How does a protein grip a surface that mixes small hydrophobic side chains with long, charged ones? That was the problem posed by this site on a Cys-tRNA(Pro)/Cys-tRNA(Cys) deacylase from Chloroflexota, where alanines, leucines and valines lay among arginines and exposed backbone. The binder was a nanobody of 120 residues. Every structure and every change in binding that follows came from computation, with nothing measured.

The target sequence: MPPSKPPAVRLLEARKVPHRLIRFDPAIRSAVDVAREAGVEPARVLKTLVLEPEPPQRKPVLLMVPATIEVDLKQLAAVLGLKRLRMARHADAERMTGLEVGGISALALAGKGFPALVDAAALRHATVFVSAGVRGADIELAPADLVAVTGARAVDLRPGTSAE

The starting nanobody: QVQLQESGGGLVQAGGSLRLSCAASGSIFSIYAMGWYRQAPGKQRELVAAIFSNGETNYANSVKGRFTISRDNAANTVYLQMNSLKPEDTAVYYCNVIARTGRFGSKVYWGQGTQVTVSS

Computed backbone of the complex, before any changes:
């Protein structure tokens, strides 16, 4: 039987969003390794983090950031007016999204009520790569289309003044 | 709400020039980026150029050195100067804007498109 289309591909095709599917070894799970395999700048490959706000909300928050950055969750919580944000544990992220870690995708979850954020720096590229919703597959698309599909708020994740 | 009005398309001979304009109106309090995309018959829409609120620009490789994006912040208008036009530049050109819609969320607004036809 032919392999199923990744979840994000079905959504993008239905909405007629320009994109390109990239397949790679499903054992590759880090966005940095995906960038190396695809021969693209790591800054163009976005990882999707599942964040739990405090107090708890109905859905966790999805954050799309370049492969190469670490996120200051205290700073992000302050920007959003939240008391706290923490990284969901892998099992919780999988339960809450219905997707496997390494394949979590804001595109695949579009329209399911997950608030989404994207690092503003990602919008500087002609195209970016995000998971297609399964391990071993990414979607290349324009950042404007990523925002249009996910509704993601652009956030500035640069460190504060003390982080020179 | 943001409304976009494109103009400046038309028919031009190869090697010629056109200037596209796109005026944005409405509640424009947080435009993050403005850009031009194009779609040729039978092809997917592709980025041509973008300009960001900090003045940075981005161009498709196929248009670098021939096209220039710029904007007039006072008029909320983005321009695309297209020089040395080639038949393969023939497409419908779309303006877009990425903007905040409130406390949370962003939205992309698209123009209706303007036809550019380059004859040899």
């Amino acid at each position: 039987m032919p392999p199923s289309k990744p979840p994000a591909v079905r959504l993008l095709e239905a909405r007629k969003v320009p994109h390109r599917l990239i397949r790679f070894d499903p054992a590759i799970r880090s966005a940095v390794d995906v960038a190396r395999e695809a021969g693209v700048e790591p800054a163009r490959v976005l990882k999707t983090l599942v964040l739990e706000p405090e107090p708890p909300q109905r859905k966790p928050v999805l954050l799309m950031v370049p492969a190469t950055i670490e996120v200051d969750l205290k700073q992000l919580a302050a920007v959003l007016g939240l008391k706290r944000l923490r990284m969901a544990r892998h099992a919780d992220a999988e339960r809450m999204t219905g997707l496997e870690v390494g394949g979590i995708s804001a595109l695949a979850l579009a329209g399911k009520g997950f608030p989404a954020l994207v690092d503003a720096a990602a919008l500087r590229h002609a195209t970016v790569f995000v998971s297609a919703g399964v391990r071993g597959a990414d979607i290349e698309l324009a950042p404007a289309d990523l925002v249009a599909v996910t509704g993601a708020r652009a956030v500035d994740l640069r460190p504060g003044t003390s982080a020179e | 709400q943001v409304q976009l009005q494109e103009s400046g398309g038309g028919l031009v001979q190869a090697g010629g020039s056109l200037r596209l304009s796109c005026a944005a109106s409405g509640s424009i309090f947080s435009i993050y980026a403005m850009g031009w995309y194009r779609q040729a018959p039978g092809k997917q829409r592709e980025l041509v150029a973008a300009i960001f609120s900090n003045g940075e620009t981005n161009y498709a490789n196929s248009v670098k050195g021939r096209f220039t994006i710029s904007r007039d912040n006072a008029a909320n208008t983005v321009y695309l100067q297209m020089n040395s036009l080639k038949p393969e530049d023939t497409a419908v050109y779309y303006c877009n804007v990425i903007a905040r819609t409130g406390r949370f969320g962003s939205k992309v607004y698209w123009g209706q498109g303007t036809q550019v036809t380059v004859s040899s």

Residues were numbered sequentially along each chain, without an antibody numbering scheme. At each step a script made swaps in the nanobody, and the result was compared with the baseline, the best design up to then.

## Step 1: Y32D and F104W

We begin with two aromatic residues. In CDR1, Y32 rested on target A120 and L123 and hydrogen-bonded to the A120 backbone and R124. In CDR3, F104 touched target L80. Y32D with F104W ranked higher and became the baseline.

D32 only grazed target A154, but W104 spread across target V61, L80, L82, P115 and L117. The larger ring plausibly covered this hydrophobic patch better, although the paired swaps leave the credit unassigned.

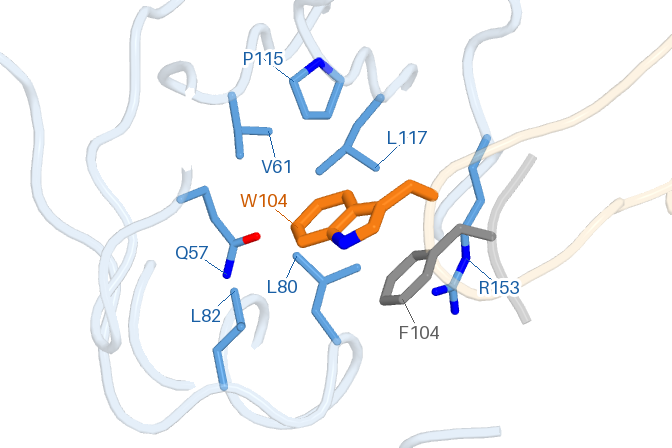
F104W beside target V61, L80, L82, P115 and L117, with the old side chain in gray, the new one in orange and target residues in blue. Throughout, dashed lines are the polar contacts of just the one model drawn; some don't hold up in repeat predictions, and the text doesn't count them.

## Step 2: F52Y and E56H

In CDR2, F52 lay against target L123 and R124, while E56 formed a salt bridge with R124. Together, F52Y and E56H gave a large predicted loss.

Y52 added a hydrogen bond to the target's L123 backbone, and H56 still touched R124, but the salt bridge was gone. Either the missing charge or the extra bulk at 52 could have been responsible.

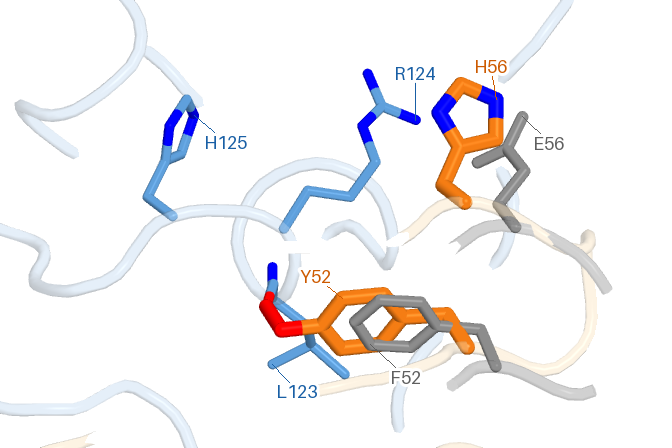
F52Y and E56H with target L123, R124 and H125.

## Step 3: S106R

S106 in CDR3 paired its backbone with that of target G151 and also hydrogen-bonded to the A152 backbone. S106R ranked far lower.

The variant could not be placed on the target with confidence, so there are no new contacts to read. A long arginine may simply not fit where the two backbones run so close.

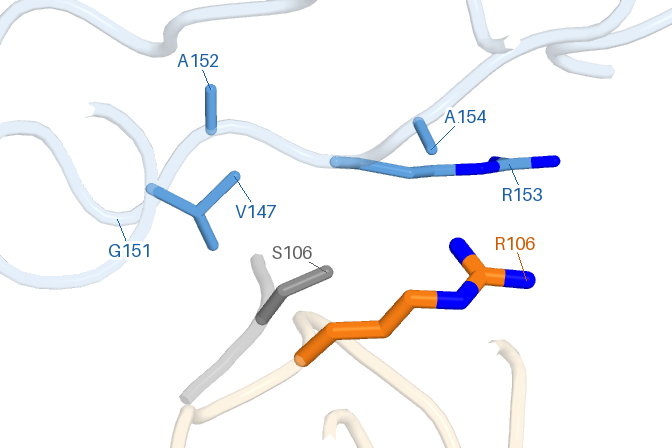
S106R, laid onto the earlier design's pose, near target G151, A152 and R153.

## Step 4: I98H

I98, also in CDR3, sat against target A144. The swap I98H was predicted to be strongly deleterious.

The histidine touched target V147 instead. A flat, polar ring was probably a poor substitute for a branched hydrocarbon against this nonpolar face of a helix.

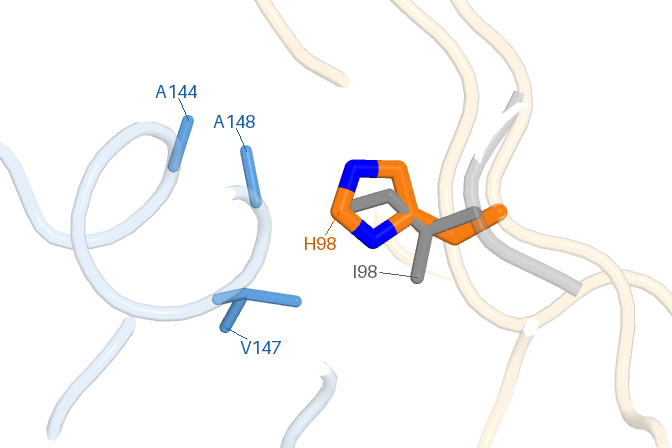
I98H with target A144, V147 and A148, the old binder laid onto the new pose.

## Step 5: F52V

Back in CDR2, F52 still leaned on target L123 and R124. F52V alone produced a large predicted gain and became the baseline.

Valine kept those partners and added target A120. Nearby, D32 now hydrogen-bonded to the target's A154 backbone, and binder A33 met target L123. The framework gave up contacts, including Y37 with target A144, Q44 with target P18, and the salt bridge from R45 to target D145. Removing the ring seems to have let CDR1 and CDR2 settle closer, which is how a smaller residue can make a better interface.

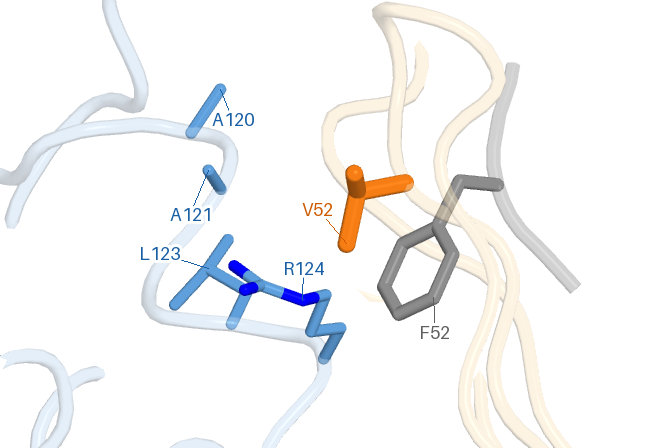
F52V among target A120, A121, L123 and R124.

## Step 6: N54H and N58L

Consider two CDR2 asparagines. N54 touched target R158, while N58 lay against target R124 and hydrogen-bonded to its backbone. N54H with N58L ranked lower.

H54 made a hydrogen bond to target R158, and L58 contacted target R124 and H125. But a leucine side chain cannot hydrogen-bond, and the link from 58 to the R124 backbone vanished, as did the one from D32. These losses may have outweighed the additions.

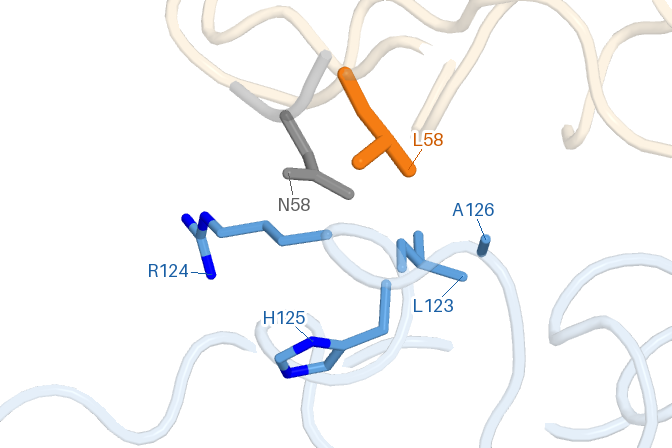
N58L beside target R124, H125 and A126.

## Step 7: D32L and R100E

D32 was hydrogen-bonded to the target's A154 backbone, and R100 in CDR3 pressed against target R153 despite their like charges. The prediction for D32L with R100E was a large loss.

E100 did form a salt bridge with target R153, whereas L32 touched A154 without the hydrogen bond. Leucine may have suited that polar spot badly, or R100 may have been more useful than it looked. Either way, an attractive charge pair did not guarantee a better design.

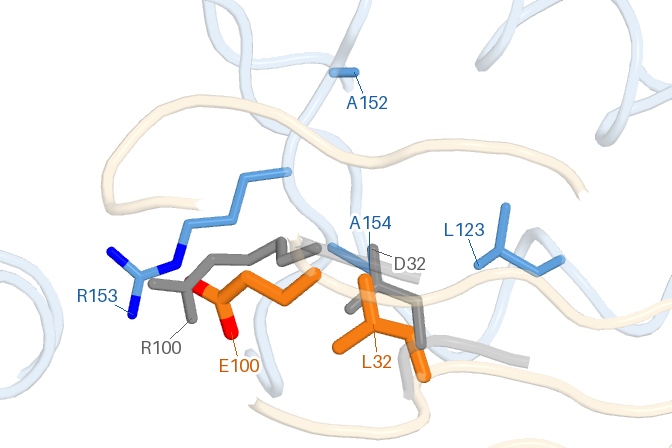
D32L and R100E with target L123, A152, R153 and A154.

## Step 8: N54M and N58Q

The asparagines came up again, N54 against target R158 and N58 bonded to the target's R124 backbone. N54M with N58Q ranked far below the baseline.

M54 reached target A120, A121, D156 and R158. Q58 kept an amide but lost the hydrogen bond, perhaps because it was one carbon too long, and D32 lost its bond too. As in step 6, replacing N58 accompanied a predicted loss, though it was never tested alone.

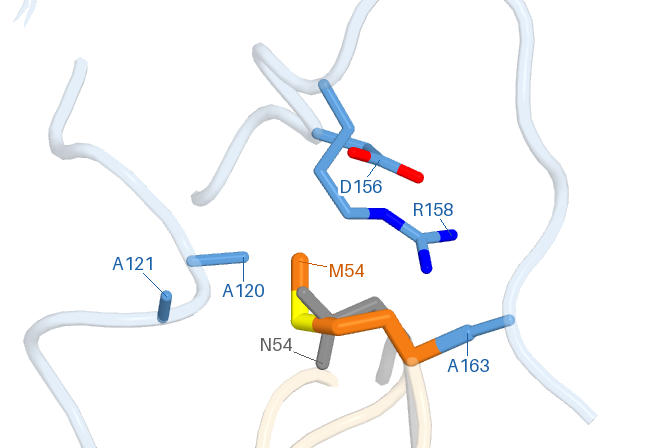
N54M with target A120, A121, D156 and R158.

## Step 9: V52A

V52 nestled among target A120, L123 and R124. Trimming it with V52A was predicted to be neutral, and valine stayed.

Alanine made only glancing contact with target A120, A121 and R124. That suggests the benefit in step 5 came mostly from removing bulk, with valine's own contacts mattering less.

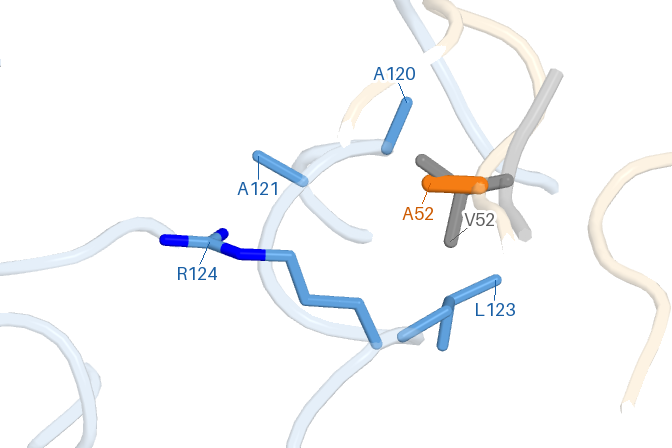
V52A among target A120, A121, L123 and R124.

## Step 10: N54W

Here N54, the neighbor of target R158, changed alone. N54W ranked about level with the baseline and was not kept.

Tryptophan covered target A120, A121, D156 and R158, while V52 lost touch with A120 and L123 and D32 lost its hydrogen bond. The gains and losses may have cancelled. Since W54 had the same partners as M54, this also cast further suspicion on N58Q in step 8.

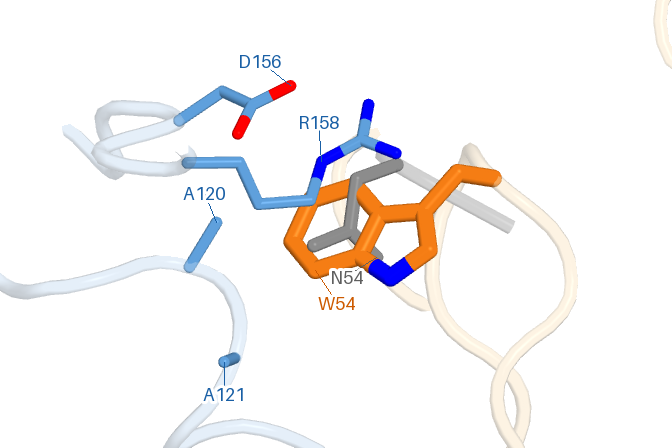
N54W against target A120, A121, D156 and R158.

## Step 11: V52F and N54S

V52 touched target A120, L123 and R124, and N54 touched target R158. The combination of V52F and N54S was predicted to be strongly deleterious.

F52 missed target A120, and S54 merely brushed R124. The framework contacts of Q44 and R45 returned, while D32 and A33 lost theirs. This looked like step 5 in reverse, pointing to the ring, although serine may have contributed.

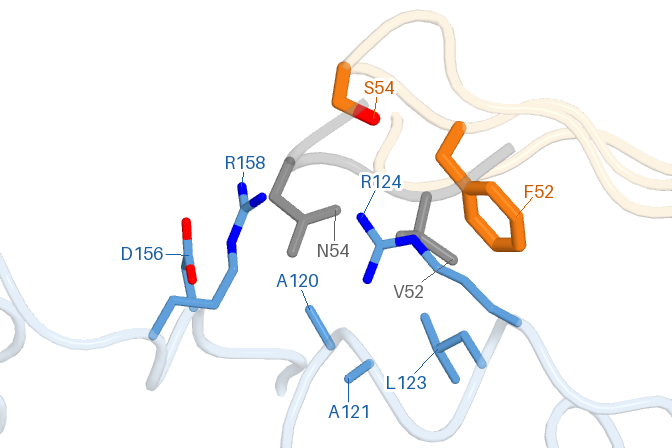
V52F and N54S with target A120, L123, R124, D156 and R158.

## Step 12: N54Q and T57P

N54 lay against target R158, and T57, further along CDR2, scarcely reached target R124. N54Q with T57P brought a large predicted loss.

Q54 kept the R158 contact, and the backbones of P57 and E56 hydrogen-bonded to target R124. However, the E56 salt bridge, the D32 hydrogen bond and the contact of V52 with target A120 disappeared. Proline restricts the backbone and may have reshaped CDR2, but its effect was not isolated.

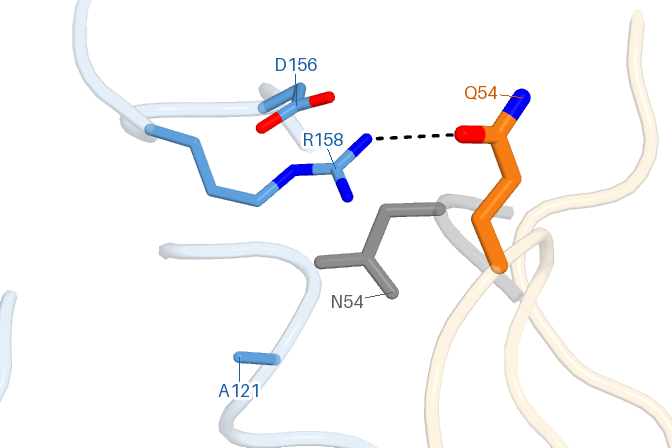
N54Q near target A121, D156 and R158.

## Step 13: V52F and R103P

V52 sat on target A120, L123 and R124, while R103 in CDR3 only skimmed target R153. With V52F and R103P, the design ranked far lower.

The P103 backbone hydrogen-bonded to target R153. As in step 11, F52 did not reach target A120, the D32 hydrogen bond and A33 contact went, and the R45 salt bridge returned. Seeing that pattern with a different companion swap strengthened the case against the ring.

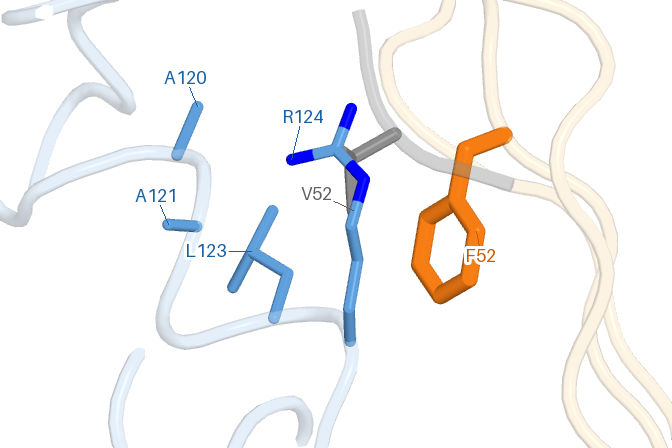
V52F beside target A120, A121, L123 and R124.

## Step 14: S53L and N54T

In CDR2, S53 hardly touched target A120, and N54 rested on target R158. S53L with N54T was predicted to be beneficial, and both swaps entered the baseline.

L53 lay across target A120, A154 and D156, and T54 met D156 and R158. Binder R103 gained a hydrogen bond to the target's L80 backbone, while E56 lost its salt bridge. Leucine probably filled space that serine had left empty, though threonine may share the credit.

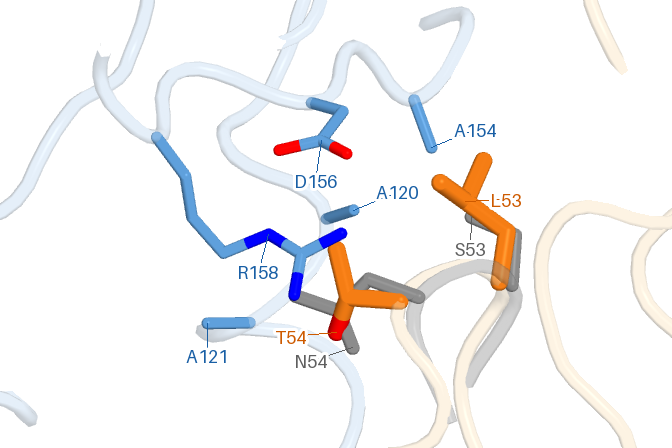
S53L and N54T with target A120, A154, D156 and R158.

## Step 15: I98V and G105R

In CDR3, I98 now contacted target A144 and V147, and G105 lay at the fringe of target G151 and R153. I98V with G105R was predicted to be neutral, leaving the baseline unchanged.

V98 kept only the V147 contact, and R105 touched target G151. Unless the swaps offset each other, both were tolerated. H98 had also touched just V147, so its poor showing more likely reflected shape or polarity than the missing A144 contact.

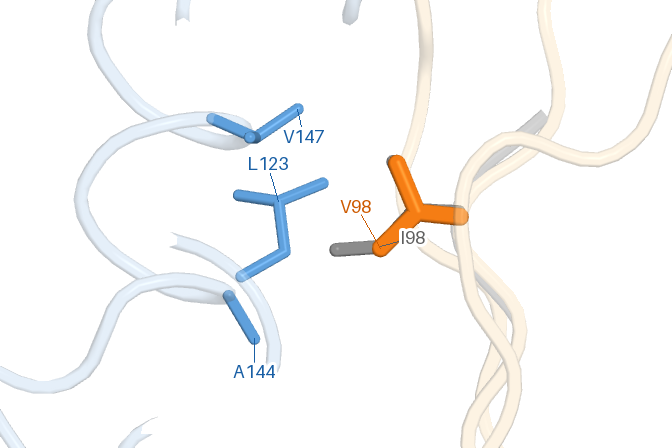
I98V near target L123, A144 and V147.

## Step 16: L53R

L53 spanned target A120, A154 and D156. On its own, L53R gave a predicted loss.

R53 hydrogen-bonded to the target's A154 backbone as D32 lost its bond there, and both R53 and R100 formed salt bridges with target E164. That residue ends the chain and may be too mobile to repay the loss of leucine's packing.

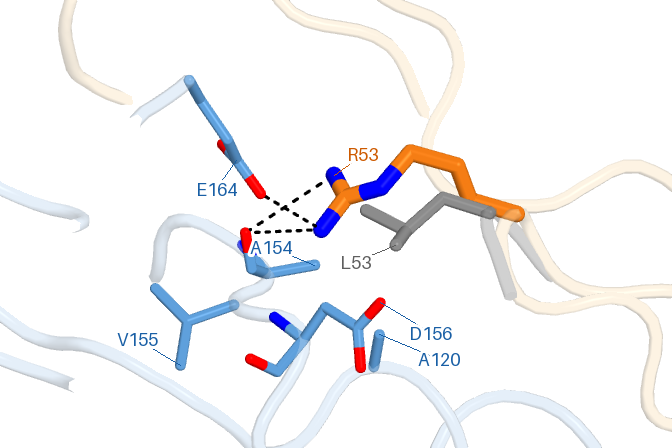
L53R with target A120, A154, D156 and E164.

## Step 17: E56Y

By now E56 made only faint contact with target A121 and R124. E56Y ranked lower than the baseline.

Tyrosine lay against both residues, but L53 lost touch with target D156, and W104 with target V61. The ring may have nudged the whole binder, though the contacts offer no firm explanation.

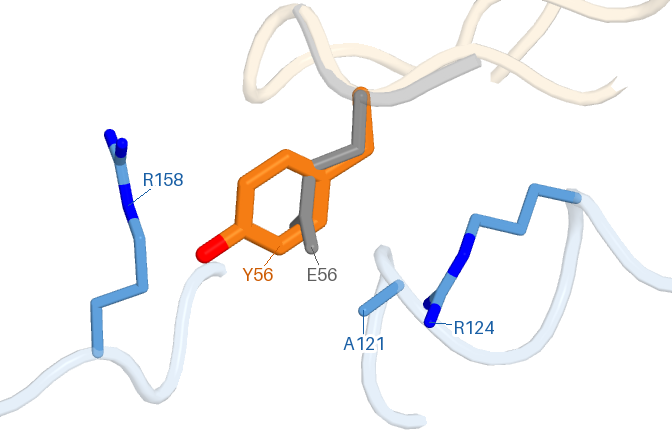
E56Y beside target A121, R124 and R158.

## What the predictions favor

The best design was that of step 14, carrying Y32D, F52V, S53L, N54T and F104W. It ranked far higher than the start, and its interface was modelled with confidence.

Its sequence: QVQLQESGGGLVQAGGSLRLSCAASGSIFSIDAMGWYRQAPGKQRELVAAIVLTGETNYANSVKGRFTISRDNAANTVYLQMNSLKPEDTAVYYCNVIARTGRWGSKVYWGQGTQVTVSS

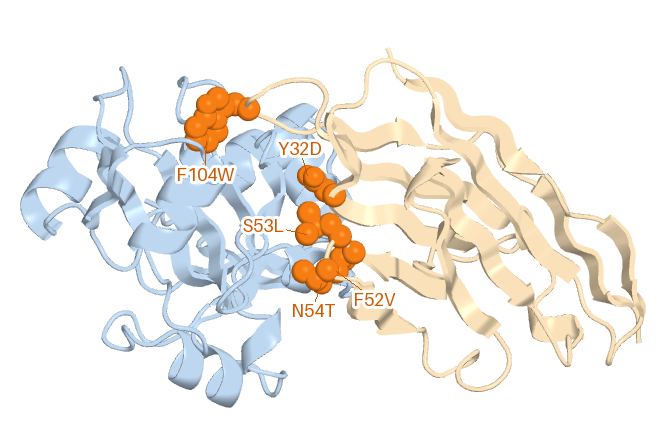
The whole final complex, with the target in pale blue, the binder in pale orange and side chains that differ from the start as orange spheres.

For this target, the predictions favor a small side chain, valine or alanine, at binder position 52, facing target A120, L123 and R124. Next door, they prefer leucine to arginine at 53, with threonine at the more accommodating position 54. The best design also used short polar side chains to reach target backbone, D32 at A154 and N58 at R124, although neither was tested alone.

In CDR3, the favored arrangement has tryptophan at 104 on the hydrophobic patch around target L80, isoleucine or perhaps valine at 98 against target V147, and serine at 106, where the backbone pairs with target G151.

The predictions argue against an aromatic ring at 52, tyrosine at 56, histidine at 98 and arginine at 106. They also advise against chasing salt bridges for their own sake: both improvements in CDR2 gave one up, and a close fit appeared to count for more.